Nanobody design against a Lapillicoccus DUF402 protein

This site on a DUF402 domain-containing protein from Lapillicoccus sp. mixes acidic side chains with aromatic and aliphatic ones. The chemical problem for a binder is to cover nonpolar surface without stripping water from charged groups and leaving them unpartnered.

Target sequence: MATHAGAVVRVRYTKYGGSPHWEMDLRDLGEDDHGRWLGSPAGMPMRRPGMESWTEAESAFLVPWRGDFVASFNGPAAPVAIYVDVTDTPSWTTGRVGDEVGRVQGDTVRAVDLDLDVVQLADGTLFVDDEDEFEEHQVRYGYPADVISAAQASCDAVVAAIVAGEEPWASIGHRWSMVAADVGLAPLPDWANGGRS

Starting nanobody (VHH): EVQLVESGGGLVQTGGSLRLSCTASGSISSLYQMGWYRQVPGTQYELVAGISSFGVTVYEDSVKGRFTISRDNAKNTLYLQMNSLKPEDTGMYYCAGLTYRGRYDSWGQGTQVTVSS

A model of the two together, with the target as the first chain:
């Protein structure tokens, strides 16, 4: 079976309050009980105003049916095996093709980045990153108390699930990263103007 | 807080070569990815070439095969070897680096490259 390039799906992060943050275009890999999976082989470009980055290994991204995060599962060449961005509830804008709601070219998933990250390194080391940024941004962007509580609860739940060896953290995410290795890179998206920081 | 300083720009004729250097005030090993960006006045910055701390490189299509990026962590230096230069390569070239997932980024002040026909 020839590997096909799935429909292009845009992932668009913002800061709380709507300021642009990271954006990337990924291929739709399919769905399972955990969520919708997106992915790319190595070299996937990611952009934010004034900065570009790229992935060093194949990556599969989970946009979960339940949970306030977006997770990436990286192939074995990456120093970070699992990277979880704690967000608000991800939301979808479906494509413009007729009655094909949920079957998409041009779908966008949006999420507000709430700073906290759960990181598992290739050697298995697990930690939460950017707690100081989370505290700073609570003041800078004026996070409401319920947003703060939800972000912390999501972070804690993901950590607990990984420690407990629950799926998709234990094996299913890795399987999807192998699928991601076989798709083509999405075209580089146009970037909004932004300042260098 | 690493400070980056570019050098090696200048005026060169079409078909010529230049080697850009970017020297850091401190260790660049904490910079997960580094790259050369260019700006033609009135346009946005574009990534020309990038390299990760593990040696994975990316290139803009228009420079692929002509430019080579490399980094020497022991010397805290990033390089861009620019061969077969064209007038469209003219611009201000900036060295930049960022930590994993970009919490912090560092930028140089730029070095001018001008390719005459």
């Amino acid at each position: 079976m020839a590997t096909h390039a799935g429909a292009v799906v845009r992932v668009r992060y913002t800061k709380y309050g709507g300021s642009p943050h990271w954006e990337m275009d990924l291929r739709d890999l399919g769905e399972d009980d955990h969520g919708r999976w997106l992915g790319s082989p190595a070299g996937m470009p990611m952009r934010r105003p004034g900065m570009e980055s790229w992935t060093e290994a194949e990556s599969a991204f989970l946009v979960p049916w339940r949970g306030d995060f977006v997770a990436s599962f990286n192939g074995p060449a990456a120093p970070v095996a699992i990277y979880v961005d704690v967000t608000d509830t991800p939301s979808w804008t479906t494509g413009r093709v007729g009655d094909e709601v949920g079957r998409v070219q041009g779908d966008t998933v949006r999420a507000v980045d709430l700073d906290l990250d759960v990181v598992q390194l290739a050697d298995g080391t697990l930690f939460v990153d950017d707690e100081d940024e989370f505290e700073e941004h609570q003041v800078r962007y004026g996070y409401p108390a319920d947003v703060i509580s939800a972000a912390q609860a999501s972070c804690d739940a993901v950590v607990a699930a990984i420690v407990a060896g629950e799926e998709p953290w234990a094996s299913i995410g890795h399987r999807w990263s192998m699928v991601a290795a076989d798709v083509g890179l999405a075209p580089l998206p146009d970037w909004a103007n932004g300042g260098r920081s | 807080e690493v400070q980056l300083v570019e050098s090696g720009g200048g005026l060169v004729q079409t078909g010529g070569s230049l080697r850009l250097s970017c020297t850091a005030s401190g260790s660049i090993s904490s910079l997960y990815q580094m790259g050369w960006y260019r700006q033609v006045p009135g346009t946005q910055y574009e990534l020309v070439a990038g390299i990760s701390s593990f040696g994975v490189t990316v290139y803009e299509d228009s420079v692929k095969g002509r430019f080579t990026i490399s980094r020497d962590n022991a010397k805290n230096t990033l390089y861009l070897q620019m061969n077969s230069l064209k007038p469209e390569d003219t611009g201000m070239y900036y060295c930049a680096g960022l930590t994993y997932r970009g919490r912090y980024d560092s930028w140089g002040q730029g070095t001018q490259v001008t390719v005459s026909s």

All structures and binding effects here were computed, not measured. Numbering is sequential along each chain, rather than by an antibody scheme. Mutations were made in the binder, each round on the best design so far, called the parent.

Round 1. Asp105 in CDR3 was changed to Ser. The starting design had no reliable placement on the target, so the Asp had no known contacts. Predicted binding versus the parent was weaker. The variant could not be placed either, leaving the result unexplained.

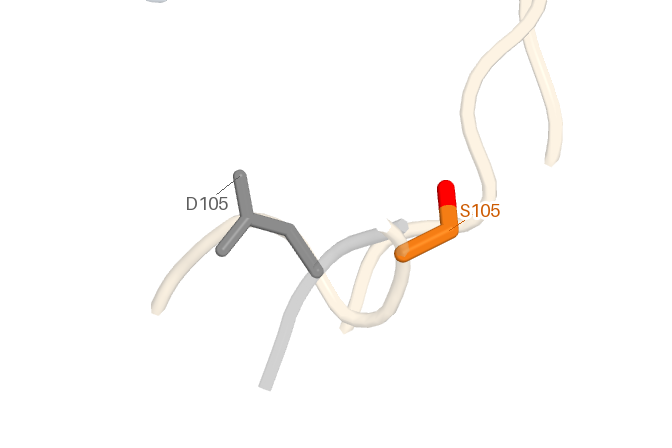
Asp105 to Ser in overlaid models, with no target residue near enough to draw; close-ups show old side chains gray, new ones orange and target residues blue. These views use one predicted model apiece and draw its polar contacts as dashes; the text follows the consensus of the predictions, so the two can differ.

Round 2. Four mutations came together: Tyr32 to Arg in CDR1, Val56 to Ala and Val58 to Leu in CDR2, and Asp105 to Phe in CDR3. None of the old residues had established partners. In our computational screen, the set was predicted to weaken binding. Docking stayed uncertain, and no single mutation could be blamed.

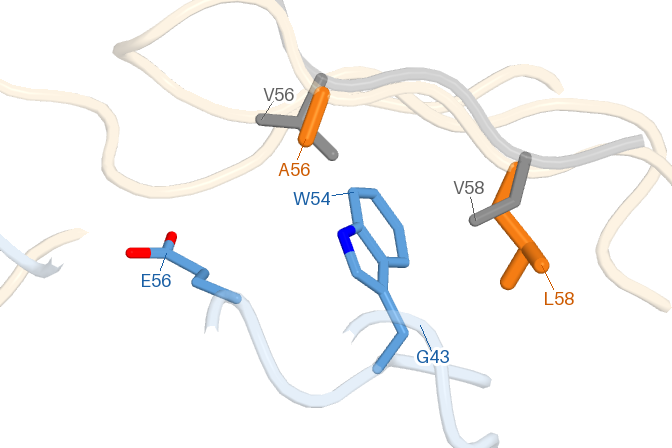
Val58 to Leu and Val56 to Ala, with target Gly43, Trp54 and Glu56.

Round 3. Gly50 to Leu in CDR2 was combined with Leu98 to Phe, Arg101 to Tyr and Arg103 to Trp in CDR3, again without known contacts. In this model, the binder appeared worse at binding the target. The set added bulk and removed two positive charges, but no dependable complex emerged to show which mattered.

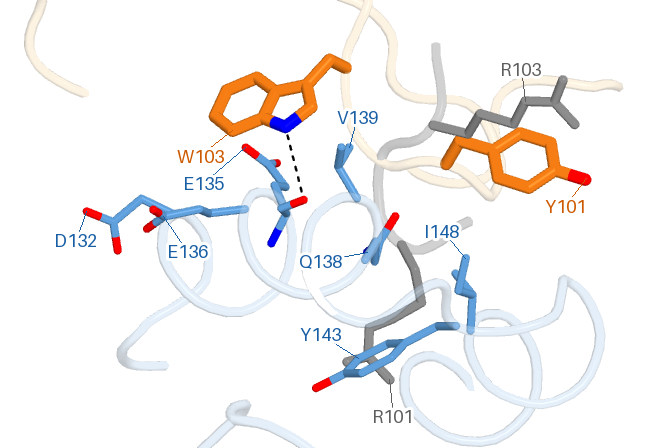
Arg103 to Trp and Arg101 to Tyr in overlaid models, with target residues including Asp132, Glu136 and Tyr143.

Round 4. Arg101 in CDR3, its partners still unknown, was changed to Pro. The result was a looser predicted binder than the parent. Proline may have constrained the loop unfavorably, though there were no trustworthy contacts to judge by.

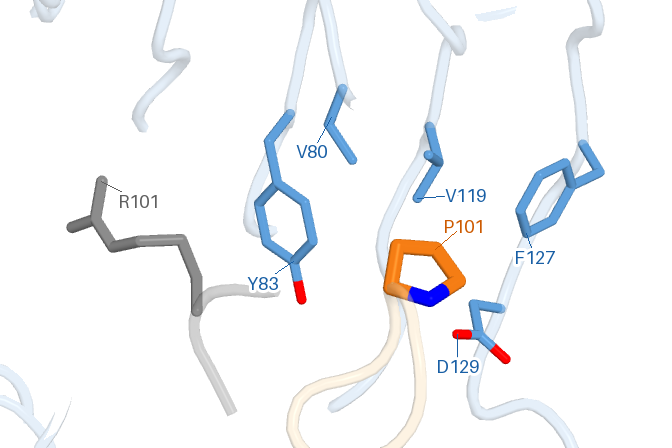
Arg101 to Pro in overlaid models, with target Val80, Tyr83, Val119, Phe127 and Asp129.

Round 5. Tyr32 in CDR1, also without assigned contacts, was changed to His. The short version from the model: likely better binding. The binder now had a well-defined placement, with His32 hydrogen-bonded to target Glu56. The compact imidazole may present a donor to this carboxylate better than the longer phenol could. This variant became the parent.

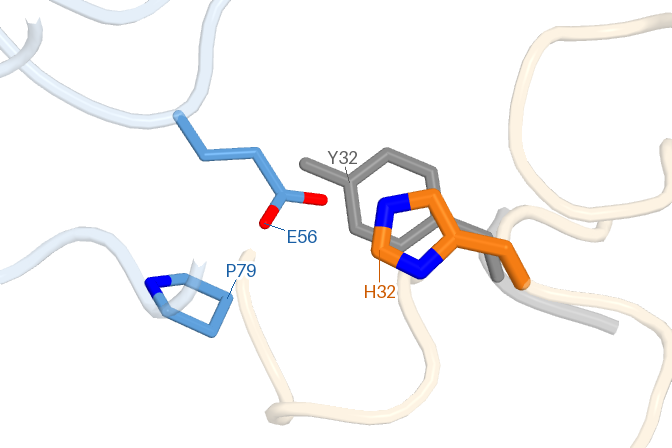
Tyr32 to His, with target Glu56 and Pro79.

Round 6. Gly102 in CDR3, which grazed target Arg48, was changed to Pro. Against the parent, modelled binding was weaker. The placement became uncertain again, perhaps because proline lacks a backbone NH and cannot adopt many conformations open to glycine.

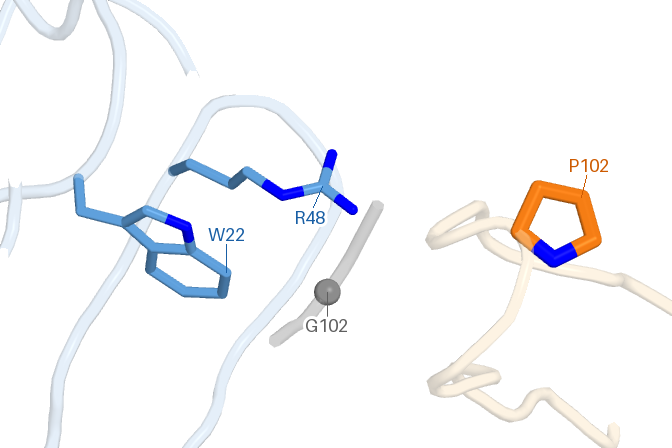
Gly102 to Pro in overlaid models, with target Trp22 and Arg48.

Round 7. The mutations were Phe54 to Lys in CDR2 and Leu98 to Asp, Tyr100 to Arg and Arg103 to Tyr in CDR3. The first three old residues lay against target Pro79, Met51 and Val80 respectively, while Arg103 formed salt bridges with target Asp130 and Glu133. The screen predicted that the set would greatly weaken binding. No credible complex remained. Placing charges at three nonpolar contacts while removing one from an acidic patch probably mismatched the surface, although the individual costs were not separable.

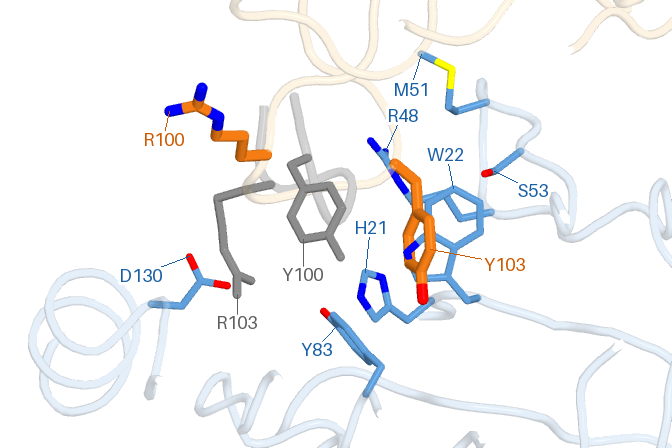
Arg103 to Tyr and Tyr100 to Arg in overlaid models, with target residues including Arg48, Tyr83 and Asp130.

Round 8. Arg103 alone was changed to Met. It had rested against target Asp130 and Glu133 and paired with both charges. In the model, this left the binder far worse at binding the target, and its position could no longer be resolved. Met is long and flexible but neutral, suggesting that these carboxylates need a positive partner.

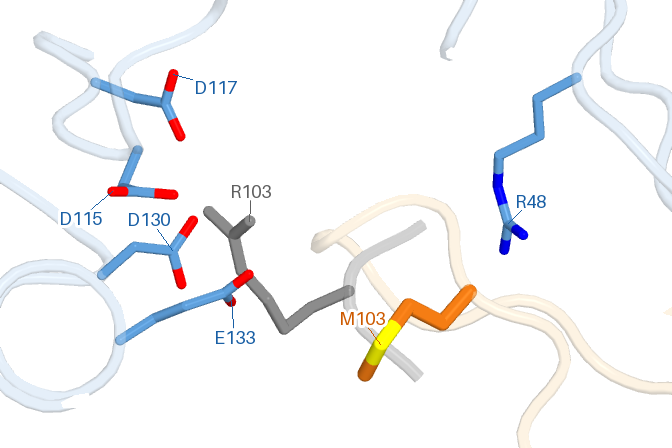
Arg103 to Met in overlaid models, with target Arg48, Asp115, Asp117, Asp130 and Glu133.

Round 9. Val56 in CDR2, which only brushed target Trp54 and Glu56, was changed to Phe. The resulting binder was predicted to be much tighter than the parent. The ring spread across target Ala42, Gly43, Trp54 and Glu56, probably covering surface that Val was too short to reach. Elsewhere, binder Gln33 and Phe54 gained packing with target Glu56, as did binder Tyr100 with target Tyr83. Binder Ser52 lost its hydrogen bond to Glu56, and binder Arg101 its packing and salt bridge with target Asp129. Phe56 was carried forward.

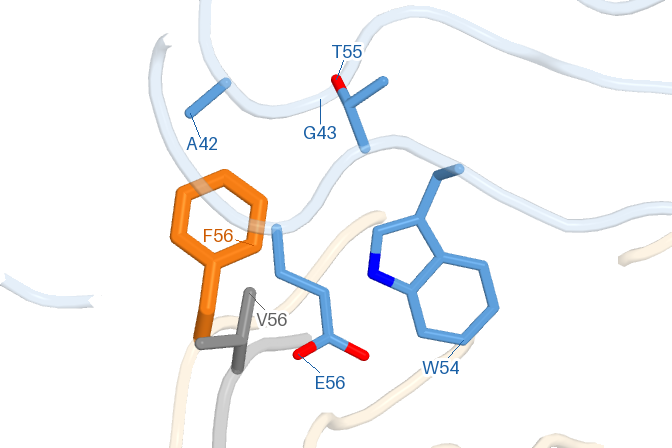
Val56 to Phe, with target Ala42, Gly43, Trp54, Thr55 and Glu56.

Round 10. Tyr100 in CDR3 was changed to Ile. The Tyr had hydrogen-bonded to target Asn74 and nestled against Val80 and Tyr83. In short, the prediction was much worse binding. Ile kept both packing partners but lost the hydrogen bond, and neighboring Arg101 lost its backbone hydrogen bond to target Trp22 and a salt bridge to target Asp85. A branched side chain may substitute poorly for a flat ring here, unsettling the loop.

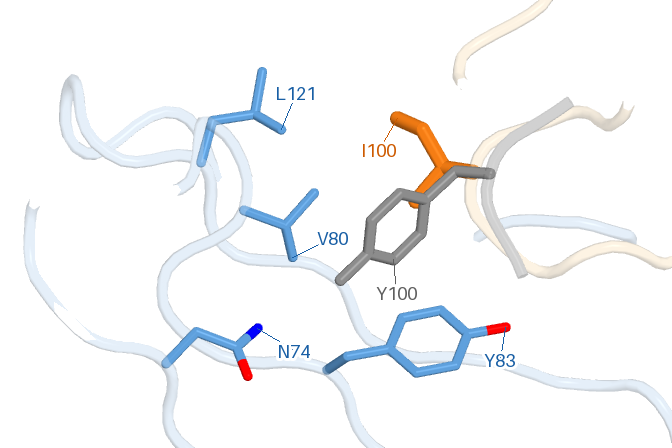
Tyr100 to Ile, with target Asn74, Val80, Tyr83 and Leu121.

Round 11. CDR3 received Tyr100 to Phe, Arg101 to Gly, Arg103 to Lys and Asp105 to Glu. On the target, Tyr100 had contacted Asn74, Val80 and Tyr83; Arg101 had engaged Trp22, Tyr83 and Asp85; Arg103 had bridged Asp130 and Glu133; and Asp105 had paired with Arg48 and touched Met51. Compared with the parent, computed binding was stronger.

Phe100 gave up the Asn74 bond but added target Val119 to its packing, while Gly101 only skimmed Tyr83. Lys103 stayed against both carboxylates without salt bridges, and Glu105 kept the contacts of Asp. Binder Ser52 regained its bond to target Glu56, while His32, Gln33 and Phe54 lost packing there. No mutation could take sole credit, but the Tyr100 hydroxyl and Arg101 side chain seemed dispensable in this combination. All four mutations entered the parent.

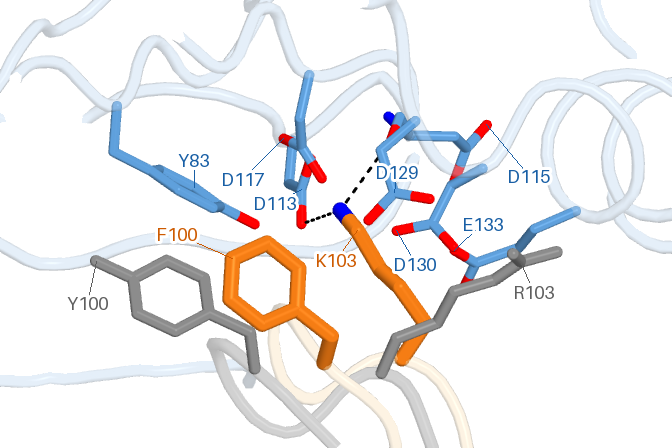
Arg103 to Lys and Tyr100 to Phe, with target residues including Tyr83, Asp129, Asp130 and Glu133.

Round 12. Gln33 to Asn in CDR1 accompanied Phe56 to Leu in CDR2, and Gly102 to Ser and Tyr104 to Phe in CDR3. Gln33 had hydrogen-bonded to target Ser53, Glu56 and the Trp54 backbone, and Phe56 had covered its four-residue patch. Gly102 had made a backbone bond to target Arg48, and Tyr104 had lightly touched target Asp132 and Glu136. Our screen predicted weakened binding.

Asn33 traded the Glu56 hydrogen bond for another to Trp54, and Leu56 lost Gly43 and Trp54. Ser102 switched to target Trp22, Phe104 leaned on target Glu133, and binder Ser52 lost its Glu56 bond. Reduced coverage at position 56 was one plausible cause among several.

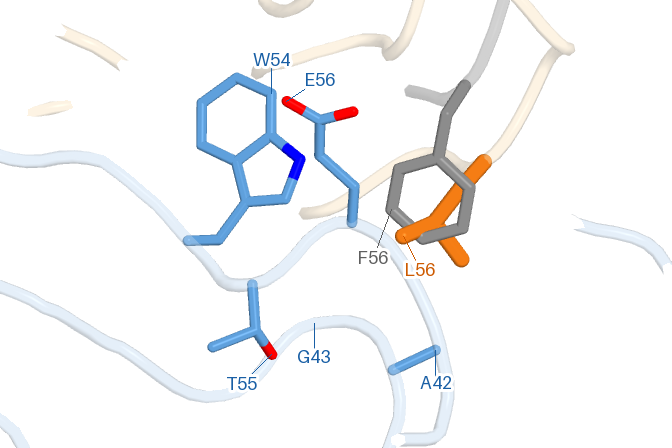
Phe56 to Leu, with target Ala42, Gly43, Trp54, Thr55 and Glu56.

Round 13. Phe56, lying across target Ala42, Gly43, Trp54 and Glu56, was changed to Lys. In this model, the binder appeared far worse at binding the target. Lys touched only Glu56, with no salt bridge, and binder Glu105 lost contact with target Met51. Despite the nearby acid, this position seemed to need a broad nonpolar face more than a complementary charge.

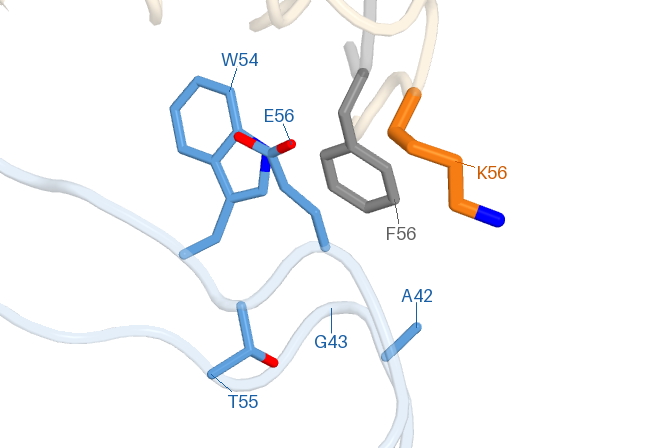
Phe56 to Lys, with target Ala42, Gly43, Trp54, Thr55 and Glu56.

Round 14. Gln33 in CDR1 was changed to Trp. The Gln had rested on target Trp54 and hydrogen-bonded to its backbone, Ser53 and Glu56. The variant was a much looser predicted binder than the parent and could not be docked convincingly. A bulky indole probably could neither fit this space nor reproduce the amide's hydrogen bonds.

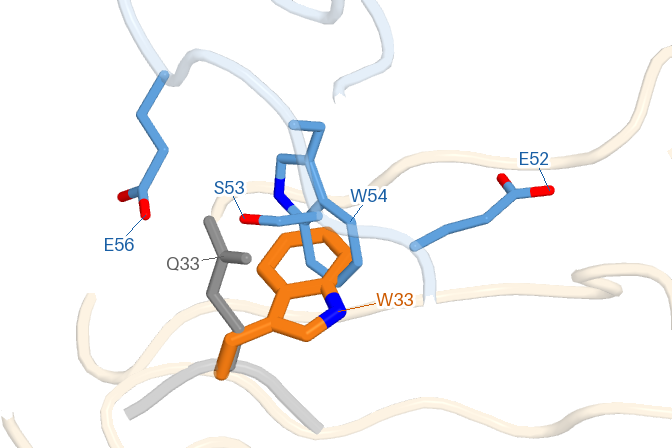
Gln33 to Trp in overlaid models, with target Glu52, Ser53, Trp54 and Glu56.

Round 15. Glu105 in CDR3, which formed a salt bridge with target Arg48 and touched Met51, was changed to Gln. The computed verdict: likely little or no change in binding. Gln hydrogen-bonded to Arg48 and kept the Met51 contact, suggesting that a neutral acceptor could stand in for the charge. The parent kept Glu.

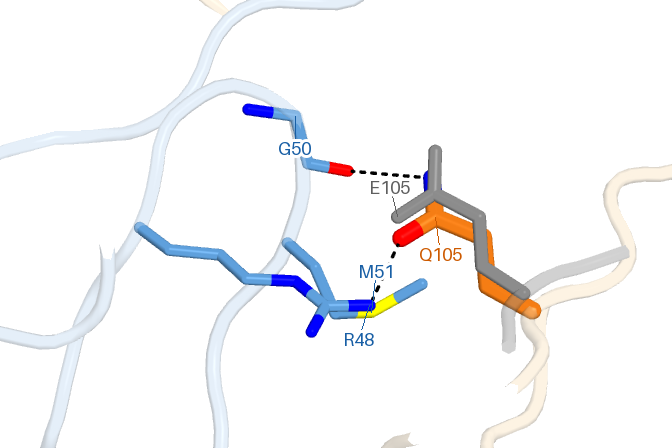
Glu105 to Gln, with target Arg48, Gly50 and Met51.

The best design came from round 11 and carried Tyr32 to His, Val56 to Phe, Tyr100 to Phe, Arg101 to Gly, Arg103 to Lys and Asp105 to Glu. It was predicted to bind far better than the start, through a confidently modelled interface.

Final sequence: EVQLVESGGGLVQTGGSLRLSCTASGSISSLHQMGWYRQVPGTQYELVAGISSFGFTVYEDSVKGRFTISRDNAKNTLYLQMNSLKPEDTGMYYCAGLTFGGKYESWGQGTQVTVSS

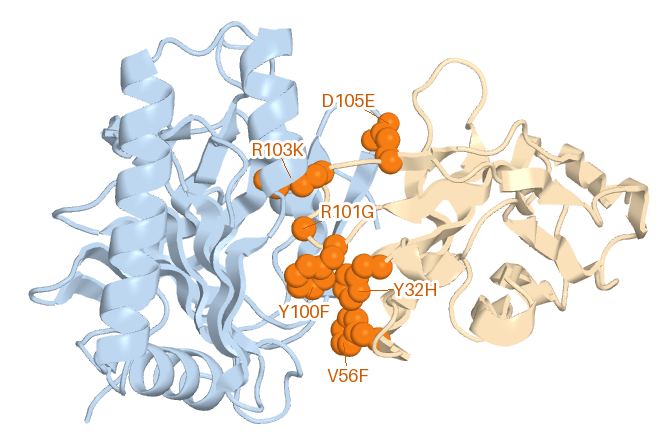
The final complex, with the target pale blue, the binder pale orange and side chains differing from the start as orange spheres.

For this target, the predictions favor aromatic rings at binder position 56, over target Ala42, Gly43 and Trp54, and at position 100, against target Val80, Tyr83 and Val119. They favor hydrogen-bonding side chains around target Glu56, supplied by His32, Gln33 and Ser52. Position 103 appears to want Arg or Lys beside target Asp130 and Glu133, while position 105 accepts Glu or Gln opposite target Arg48.

In the model, binder Leu98 and Trp107 added packing with target Met51, Leu47 and Val58 with target Trp54, and Phe54 with target Pro79, while binder Tyr37 hydrogen-bonded to the target Glu52 backbone. None of these supporting positions was tested alone. The predictions argue against Trp at 33, Lys or small side chains at 56, Ile at 100, Pro at 101 or 102, and loss of the positive charge at 103.